# Shaping an antibody interface against the toxin RelE

The target is the addiction module toxin RelE from Candidatus Peregrinibacteria, possibly a single domain of it: MPQLEFSRQFLKDVRKWRKSGQSMSLFNGFTGVIAHTWPPPKKYEPHILLGPFEGVWDVHLRQNWVLLLRFHAGIVRFLRMGTHADTILHLKHN

The starting binder is an antibody Fv with heavy-chain and light-chain variable domains: VH: EVQLQQSGAELVRPGASVKLSCTASGFPVRNSVMHWVKQRPEQGLEWIGRINVRTDVTRYAPKFQDKATITADTSSNTAYLQLSSLTSEDTAVYYCTRASKVDLGVMAYWGQGTTLTVSS VL: DIQMTQTTSSLSASLGDRVTISCRASQDIEKNLNWYQQKPDGTVKLLIYYASRLQSGVPSRFSGSGSGTDYSLTISNLEQEDIATYFCQQSFDWHSTFGGGTKLEIK

The two are predicted to dock like this:
């Protein structure tokens, strides 16, 4: 069963997200699922980024609610959360 | 340059099935989310569904759940919309779109549309 | 099941005018609101995404605003080429929906 870790930046992203008045219920549901399962189910449309962010997983809770994750040695590390603009596009090279 | 070239107009009988195609150039479909949109004559735009081609996950509006099937063929760089059990209500223009890289629900590029006429 | 409402179905204005088209969502969509232009020939283009961000290649006379349930598209210095129908669309939910459209005509 995977262990969950949260980066400092991820925790800042969560605070920003909550400040905008958004519910965390979909996120809580997701953490419950991946505590018992890896890789994430297809309904989260998971895929692995390429290039400079190789090995980072892109997961969607909604159309514009993105999680960036890393999985290594049985640990799921939460890296970023937010919109595409606040997450992937800061990292995009294509 | 991103382009979406849709198949030509179709005239079909009620009860038949049809498969509309959308061939992409300037980007690989395999890395894209493709949407389909319906527009009846003199009516507004209606979202049918989408496919995330990389993950092979499809999603449909409830009214199209048993009507539409969205697929893609990465080797031909083409997305498809299949419509079954055709009725006069299916007479419409059908658009294919590619999602923005910014937001997968944002339809950044649109094909020219395919006119489907269902006539007895 | 998010309903998008454009209460004005048709709008007439003069060249050079500023026009505003309204769109309301049945729930908070957290700025996940996009605007599309459909020309009379059927050509559809994205204008605005995430409520206020201008798509590349779209003239700066188009602007978007709003949050929560209420959104608007503003066209300043109306030009002949702006004759079109304008649709809002929410991309908040996995099931996307469009507003009914607002047809803009030049008088």
């Amino acid at each position: 069963m995977p262990q969950l870790e949260f980066s400092r930046q991820f925790l800042k992203d969560v605070r920003k997200w909550r400040k905008s008045g958004q519910s965390m219920s979909l996120f809580n549901g997701f953490t419950g699922v991946i505590a018992h399962t890896w890789p994430p189910p297809k309904k989260y449309e998971p895929h692995i980024l390429l290039g400079p962010f190789e090995g980072v997983w892109d997961v969607h809770l909604r159309q514009n609610w993105v999680l960036l994750l890393r999985f290594h040695a049985g640990i799921v590390r939460f890296l970023r959360m937010g919109t595409h603009a606040d997450t992937i596009l800061h990292l995009k090279h294509n | 340059e991103v382009q979406l070239q849709q198949s030509g107009a179709e005239l079909v009988r009620p009860g038949a099935s049809v498969k509309l195609s959308c061939t992409a150039s300037g980007f690989p479909v395999r890395n894209s989310v493709m949407h389909w949109v319906k527009q009846r004559p003199e009516q507004g735009l209606e979202w049918i569904g989408r496919i995330n081609v990389r993950t092979d996950v499809t999603r449909y509006a409830p009214k199209f759940q048993d009507k539409a099937t969205i697929t893609a063929d990465t080797s031909s760089n083409t997305a498809y919309l299949q419509l079954s059990s055709l009725t006069s209500e299916d007479t419409a223009v059908y658009y294919c779109t590619r999602a923005s890289k910014v937001d997968l629900g944002v339809m950044a590029y649109w094909g020219q549309g395919t006119t489907l006429t269902v006539s007895s | 099941d998010i309903q998008m409402t454009q209460t004005t179905s048709s709008l007439s204005a003069s060249l050079g005018d500023r026009v505003t088209i309204s769109c309301r969502a049945s729930q908070d969509i957290e700025k996940n609101l996009n605007w599309y232009q459909q020309k009379p020939d059927g050509t559809v283009k994205l204008l605005i995404y995430y409520a206020s961000r201008l798509q590349s290649g779209v003239p700066s006379r188009f602007s978007g605003s709003g949050s929560g349930t209420d959104y608007s598209l503003t066209i300043s210095n109306l030009e002949q080429e702006d004759i079109a129908t304008y649709f809002c669309q929410q991309s908040f939910d996995w099931h996307s929906t469009f507003g009914g459209g607002t047809k803009l005509e030049i008088k």

The site on the target spans a loop bearing E45, a strand running from H60 to R62, and the loop residues Q63 and N64, with Q22 and the helical H84 and L89 at its edges. Numbering is sequential along each chain and follows no antibody scheme. All structures and changes in binding described here are computed predictions, with no measurement behind them. Each mutant is built from, and compared with, the best design so far, called the working design.

## CDR-H2 and its neighbouring loops

Heavy-chain R59H leaves the modelled interface essentially unchanged. In CDR-H2, R59 forms a salt bridge with target E45 and a hydrogen bond to the backbone of target K43. Histidine keeps only a hydrogen bond to E45, but new contacts elsewhere, including some to target H84 and A85, may compensate. The working design keeps arginine.

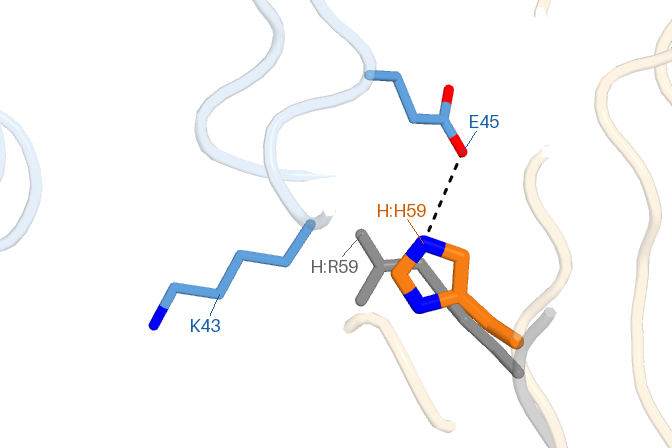
Heavy-chain R59H beside target K43 and E45, with the old side chain gray, the new one orange and target residues blue. Only one of the repeated predictions is pictured each time, with dashes for its possible hydrogen bonds; the text goes by what most predictions agree on, which may be fewer bonds.

Heavy-chain D103N with light-chain Y50L/F92P has a negative predicted effect. In CDR-H3, asparagine lies against target N64 as aspartate did, and light-chain position 50 has no lasting contact in either form. Proline in CDR-L3 loses the phenylalanine's packing against target R62, a plausible but unproven cause.

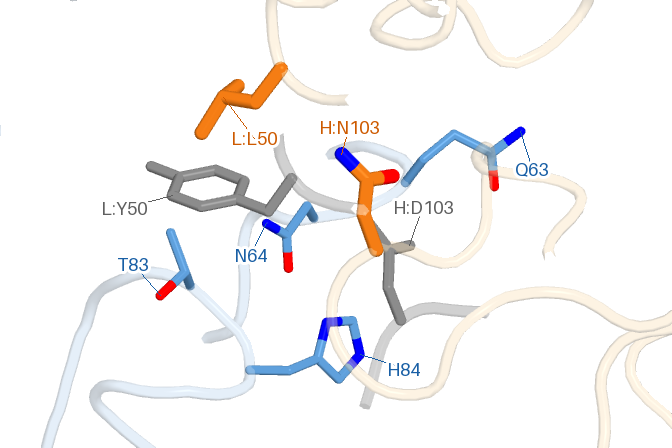
Heavy-chain D103N and light-chain Y50L, with target Q63, N64, T83 and H84.

With heavy-chain R50Y/D103S and light-chain S91R, the modelled interface deteriorates sharply. No reliable binding arrangement emerges, so new contacts cannot be read. Heavy-chain R50 normally forms a salt bridge with target E45 and a hydrogen bond to Q63. Removing its charge is one suspect, although the changes near target N64 and Q63 could also matter.

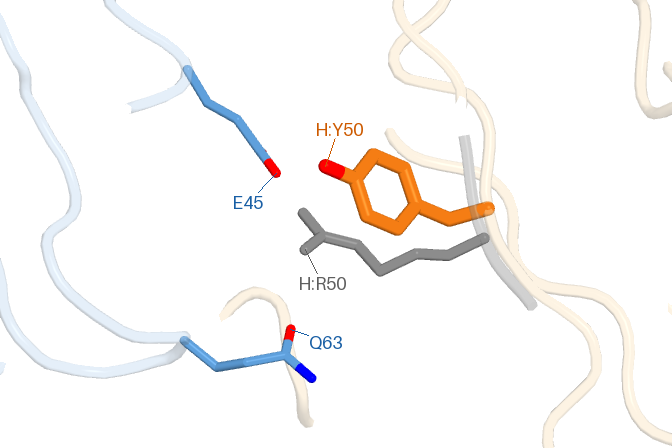
Heavy-chain R50Y laid onto the earlier design's pose, with target E45 and Q63.

The predicted effect of heavy-chain D56Q/R59Y/L104S is negative. Position 56 hardly engages the target before or after. Tyrosine keeps the hydrogen bond to the target K43 backbone but loses the E45 salt bridge. Serine exchanges leucine's packing on target H60 and H84 for a hydrogen bond to the Q63 backbone. Since R59H tolerates losing that salt bridge, the lost packing may contribute.

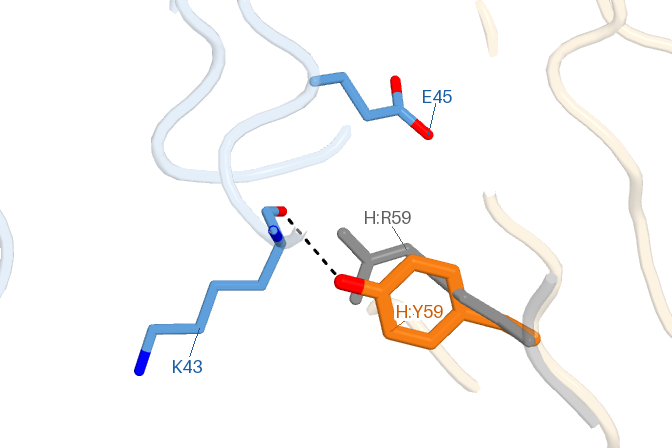
Heavy-chain R59Y with target K43 and E45.

Heavy-chain R54W is neutral in the prediction and is not retained. Tryptophan covers target H47, as arginine does, and also reaches target L50, while light-chain W94 loses contact with target L61. A wider local contact need not improve the whole interface.

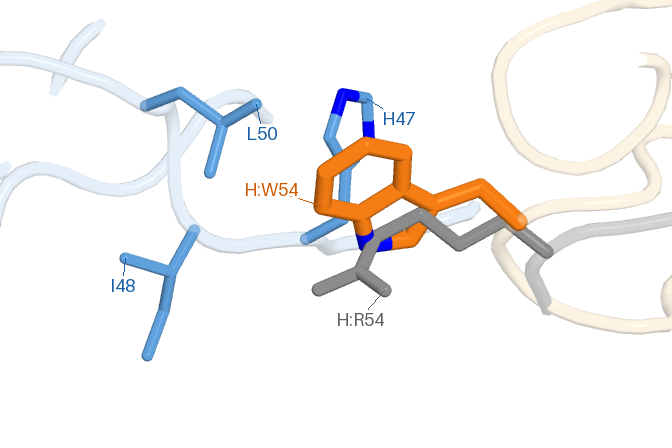
Heavy-chain R54W with target H47, I48 and L50.

Heavy-chain T55I/G105S has a strongly negative predicted effect, and the model cannot place the antibody with confidence. In the working design, T55 rests against target E45 and G105 grazes target Q63. Isoleucine removes a hydroxyl beside a charged group, while serine adds bulk and restricts the backbone. Either could be responsible.

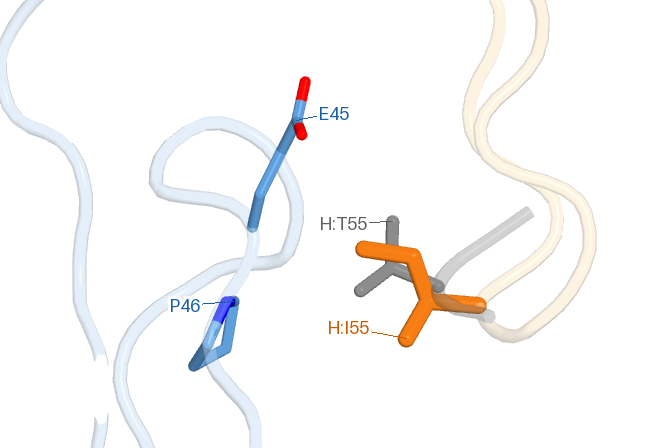
Heavy-chain T55I with target E45 and P46.

## CDR-H3 and the light-chain contacts around target R62

The modelled interface deteriorates with heavy-chain D103L and light-chain F92D. Leucine packs on target H84, abandoning the aspartate's contact with N64. Light-chain D92 replaces aromatic packing on target R62 with a salt bridge, but light-chain E30 loses its own bridge to that arginine, and light-chain W94 leaves target L61. The two acids may be competing for one partner.

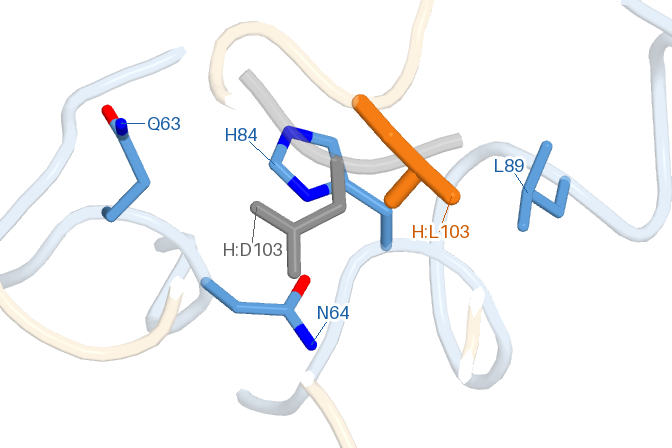
Heavy-chain D103L with target Q63, N64, H84 and L89.

Heavy-chain G105I with light-chain F92D makes the modelled interface deteriorate severely. Isoleucine presses against target Q63 and N64, where glycine took almost no room. Light-chain D92 now only skims target R62, the light-chain E30 salt bridge disappears, and heavy-chain D103 loses target N64. Despite some new packing elsewhere, the pattern suggests that added bulk displaces neighbouring contacts.

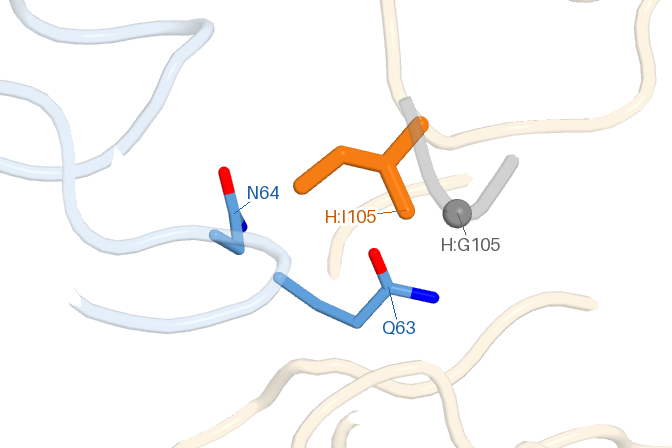
Heavy-chain G105I with target Q63 and N64, the old binder laid onto the new pose.

Light-chain E30P makes no appreciable predicted difference. In CDR-L1, proline preserves the packing on target Q22 but gives up the R62 salt bridge, while light-chain W94 gains a hydrogen bond to the target L61 backbone. The bridge appears dispensable. The working design is still the starting sequence.

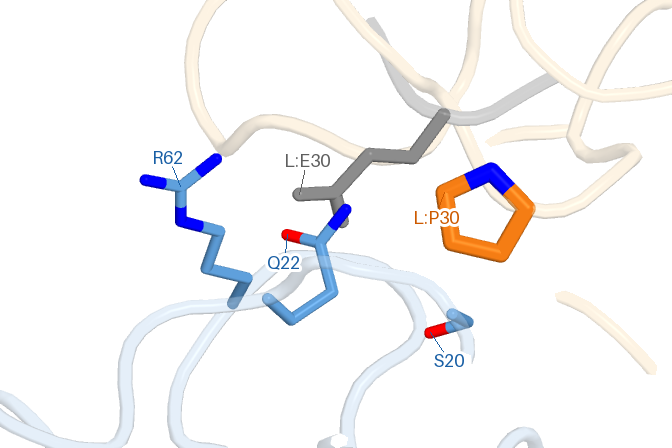
Light-chain E30P with target S20, Q22 and R62.

With heavy-chain L104P, the modelled interface improves. Leucine lies against target H60 and H84, whereas proline keeps H84 and settles against Q63 and N64. Its compact ring probably fits this surface while restraining CDR-H3, which the earlier serine could not do. This mutant becomes the working design.

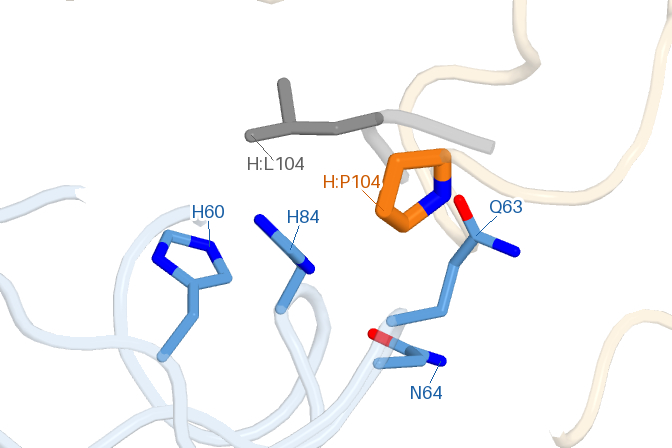
Heavy-chain L104P with target H60, Q63, N64 and H84.

Light-chain F92Q has a negative predicted effect. Both side chains pack on target R62, so the contacts alone do not explain it. Glutamine may suffer from offering arginine neither an aromatic face nor an opposite charge.

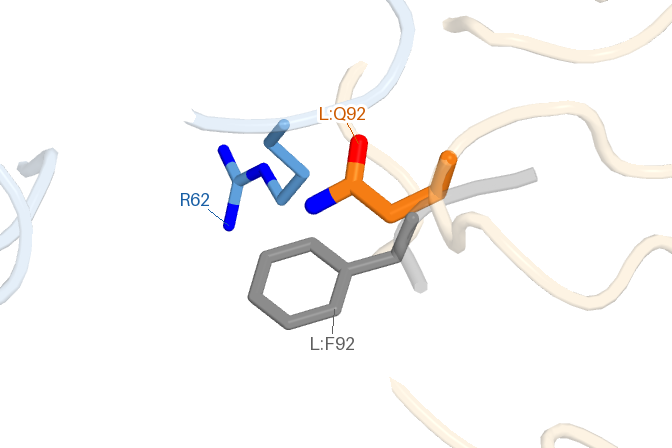
Light-chain F92Q with target R62.

## The loops flanking target Q63

The predicted effect of heavy-chain T55R/V102S/P104T is strongly negative. Arginine extends the threonine's contact with target E45 to P46 and H47, and hydrogen-bonds to the P46 backbone. Serine 102 makes a backbone hydrogen bond to target H84, which valine only brushed. Threonine 104, however, loses the proline's packing on target Q63, N64 and H84. Undoing the proline probably costs something, although its share is unknown.

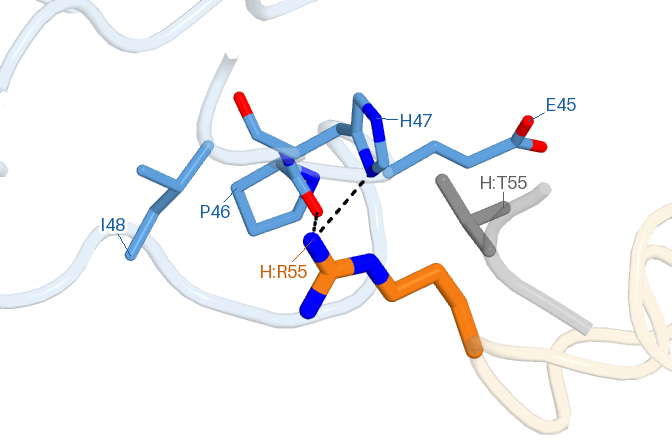
Heavy-chain T55R with target E45, P46, H47 and I48.

Heavy-chain R50F with light-chain F92L also causes a large deterioration of the modelled interface. The antibody docks differently: heavy-chain F50 meets target S20 and G21 instead of E45 and Q63, and light-chain L92 leaves target R62 to drift near R15 and K19. Both mutants lacking heavy-chain R50 lose the original placement, suggesting an anchoring role, though neither tests it alone.

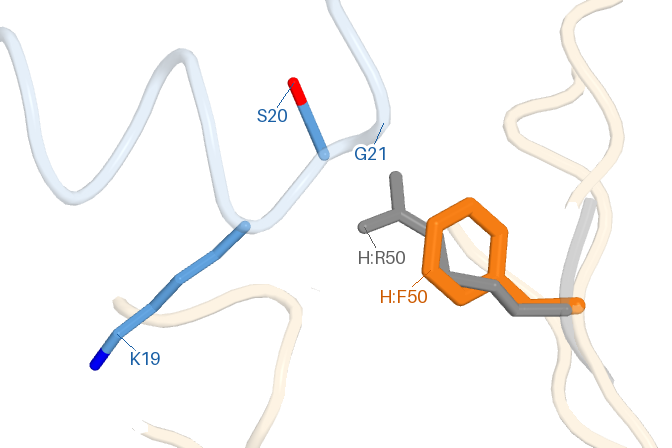
Heavy-chain R50F with target K19, S20 and G21, the old binder laid onto the new pose.

For heavy-chain G105A with light-chain S91Y/D93E, the predicted effect is negative. Alanine and tyrosine both pack on target Q63, which their smaller predecessors scarcely reached, and tyrosine also meets N64. Light-chain position 93 loses its backbone hydrogen bond to Q63, and heavy-chain D103 and P104 lose contact with target N64 and Q63, respectively. Crowding is a reasonable explanation.

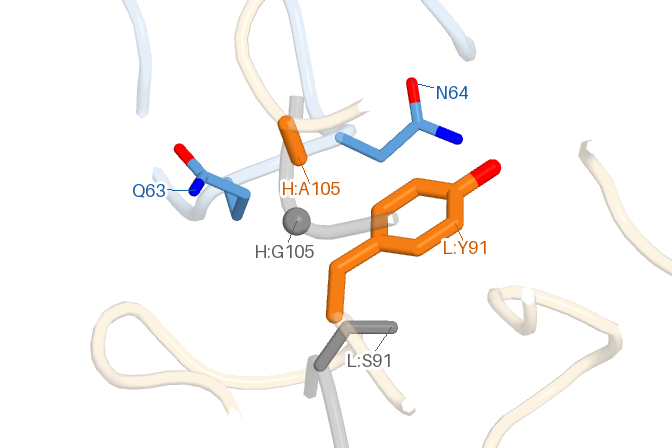
Light-chain S91Y and heavy-chain G105A with target Q63 and N64.

Heavy-chain A99P/V102P with light-chain E30N improves the modelled interface. Position 99 stays clear of the target and may act on the shape of CDR-H3. Proline 102 packs on target H84 and L89, where valine's contact had become marginal. Light-chain N30 keeps target Q22 but drops the R62 salt bridge. Heavy-chain P104 loses target Q63, while light-chain D28, N32 and S91 gain hydrogen bonds to target Q22, N64 and Q63, respectively. Credit cannot be divided, and all three mutations enter the working design.

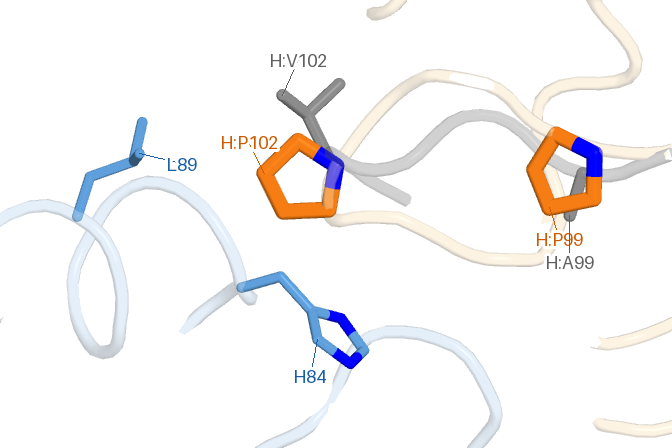
Heavy-chain V102P and A99P with target H84 and L89, the old binder laid onto the new pose.

Light-chain F92D/S96N has a positive predicted effect and is kept. By now, F92 packs on target W17, Q22, R62 and W65, with backbone hydrogen bonds to Q63 and N64. Aspartate gives up the packing and the N64 bond, keeps the Q63 bond, and engages R62 through a salt bridge and a backbone hydrogen bond. Asparagine 96 hydrogen-bonds to target Q63, as serine did. The earlier F92D mutants carried light-chain E30, so removing that rival acid may help, but their accompanying mutations also differ.

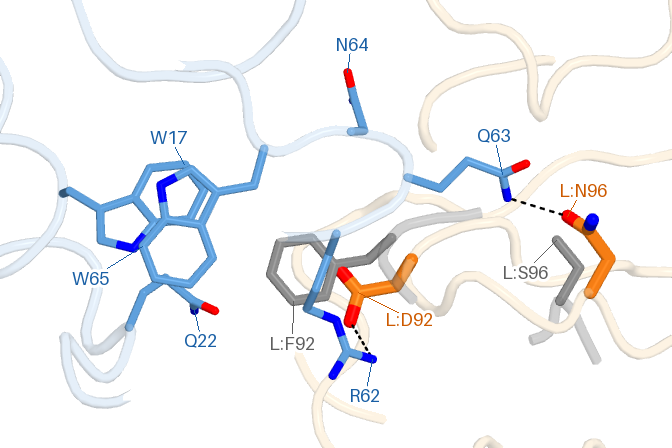
Light-chain F92D and S96N with target W17, Q22, R62, Q63, N64 and W65.

## The resulting complex

The best design overall carries heavy-chain A99P/V102P/L104P and light-chain E30N/F92D/S96N. Its modelled interface is confidently placed and greatly improved over the start.

Its sequence is: VH: EVQLQQSGAELVRPGASVKLSCTASGFPVRNSVMHWVKQRPEQGLEWIGRINVRTDVTRYAPKFQDKATITADTSSNTAYLQLSSLTSEDTAVYYCTRPSKPDPGVMAYWGQGTTLTVSS VL: DIQMTQTTSSLSASLGDRVTISCRASQDINKNLNWYQQKPDGTVKLLIYYASRLQSGVPSRFSGSGSGTDYSLTISNLEQEDIATYFCQQSDDWHNTFGGGTKLEIK

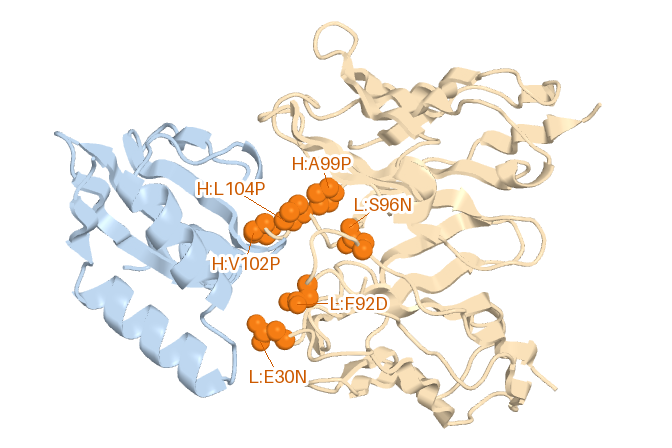
The final complex, with the target pale blue, the binder pale orange and side chains that differ from the start as orange spheres.

## What the target asks of a binder

At target E45, the predictions favor positive and polar partners: heavy-chain R50 and R59 for salt bridges, N52 for hydrogen bonding, and compact T55 alongside. Histidine is tolerated at heavy-chain 59, as is tryptophan at 54. Near target H84 and L89, they favor prolines at heavy-chain 102 and 104, with the clearest evidence for 104.

At target R62, the favored arrangement has salt bridges from light-chain D92 and D93 and a neutral residue at light-chain 30, while light-chain W94 covers target E45 and H60 through Q63. Target Q63 and N64 suit hydrogen bonds from the CDR-L3 backbone, light-chain N32 and N96, and heavy-chain D103.

The predictions argue against glutamine at light-chain 92. More tentatively, because these changes occur only in combinations, they disfavor replacing heavy-chain R50 or T55, placing small polar residues at heavy-chain 104, and enlarging heavy-chain G105 or light-chain S91 beside target Q63.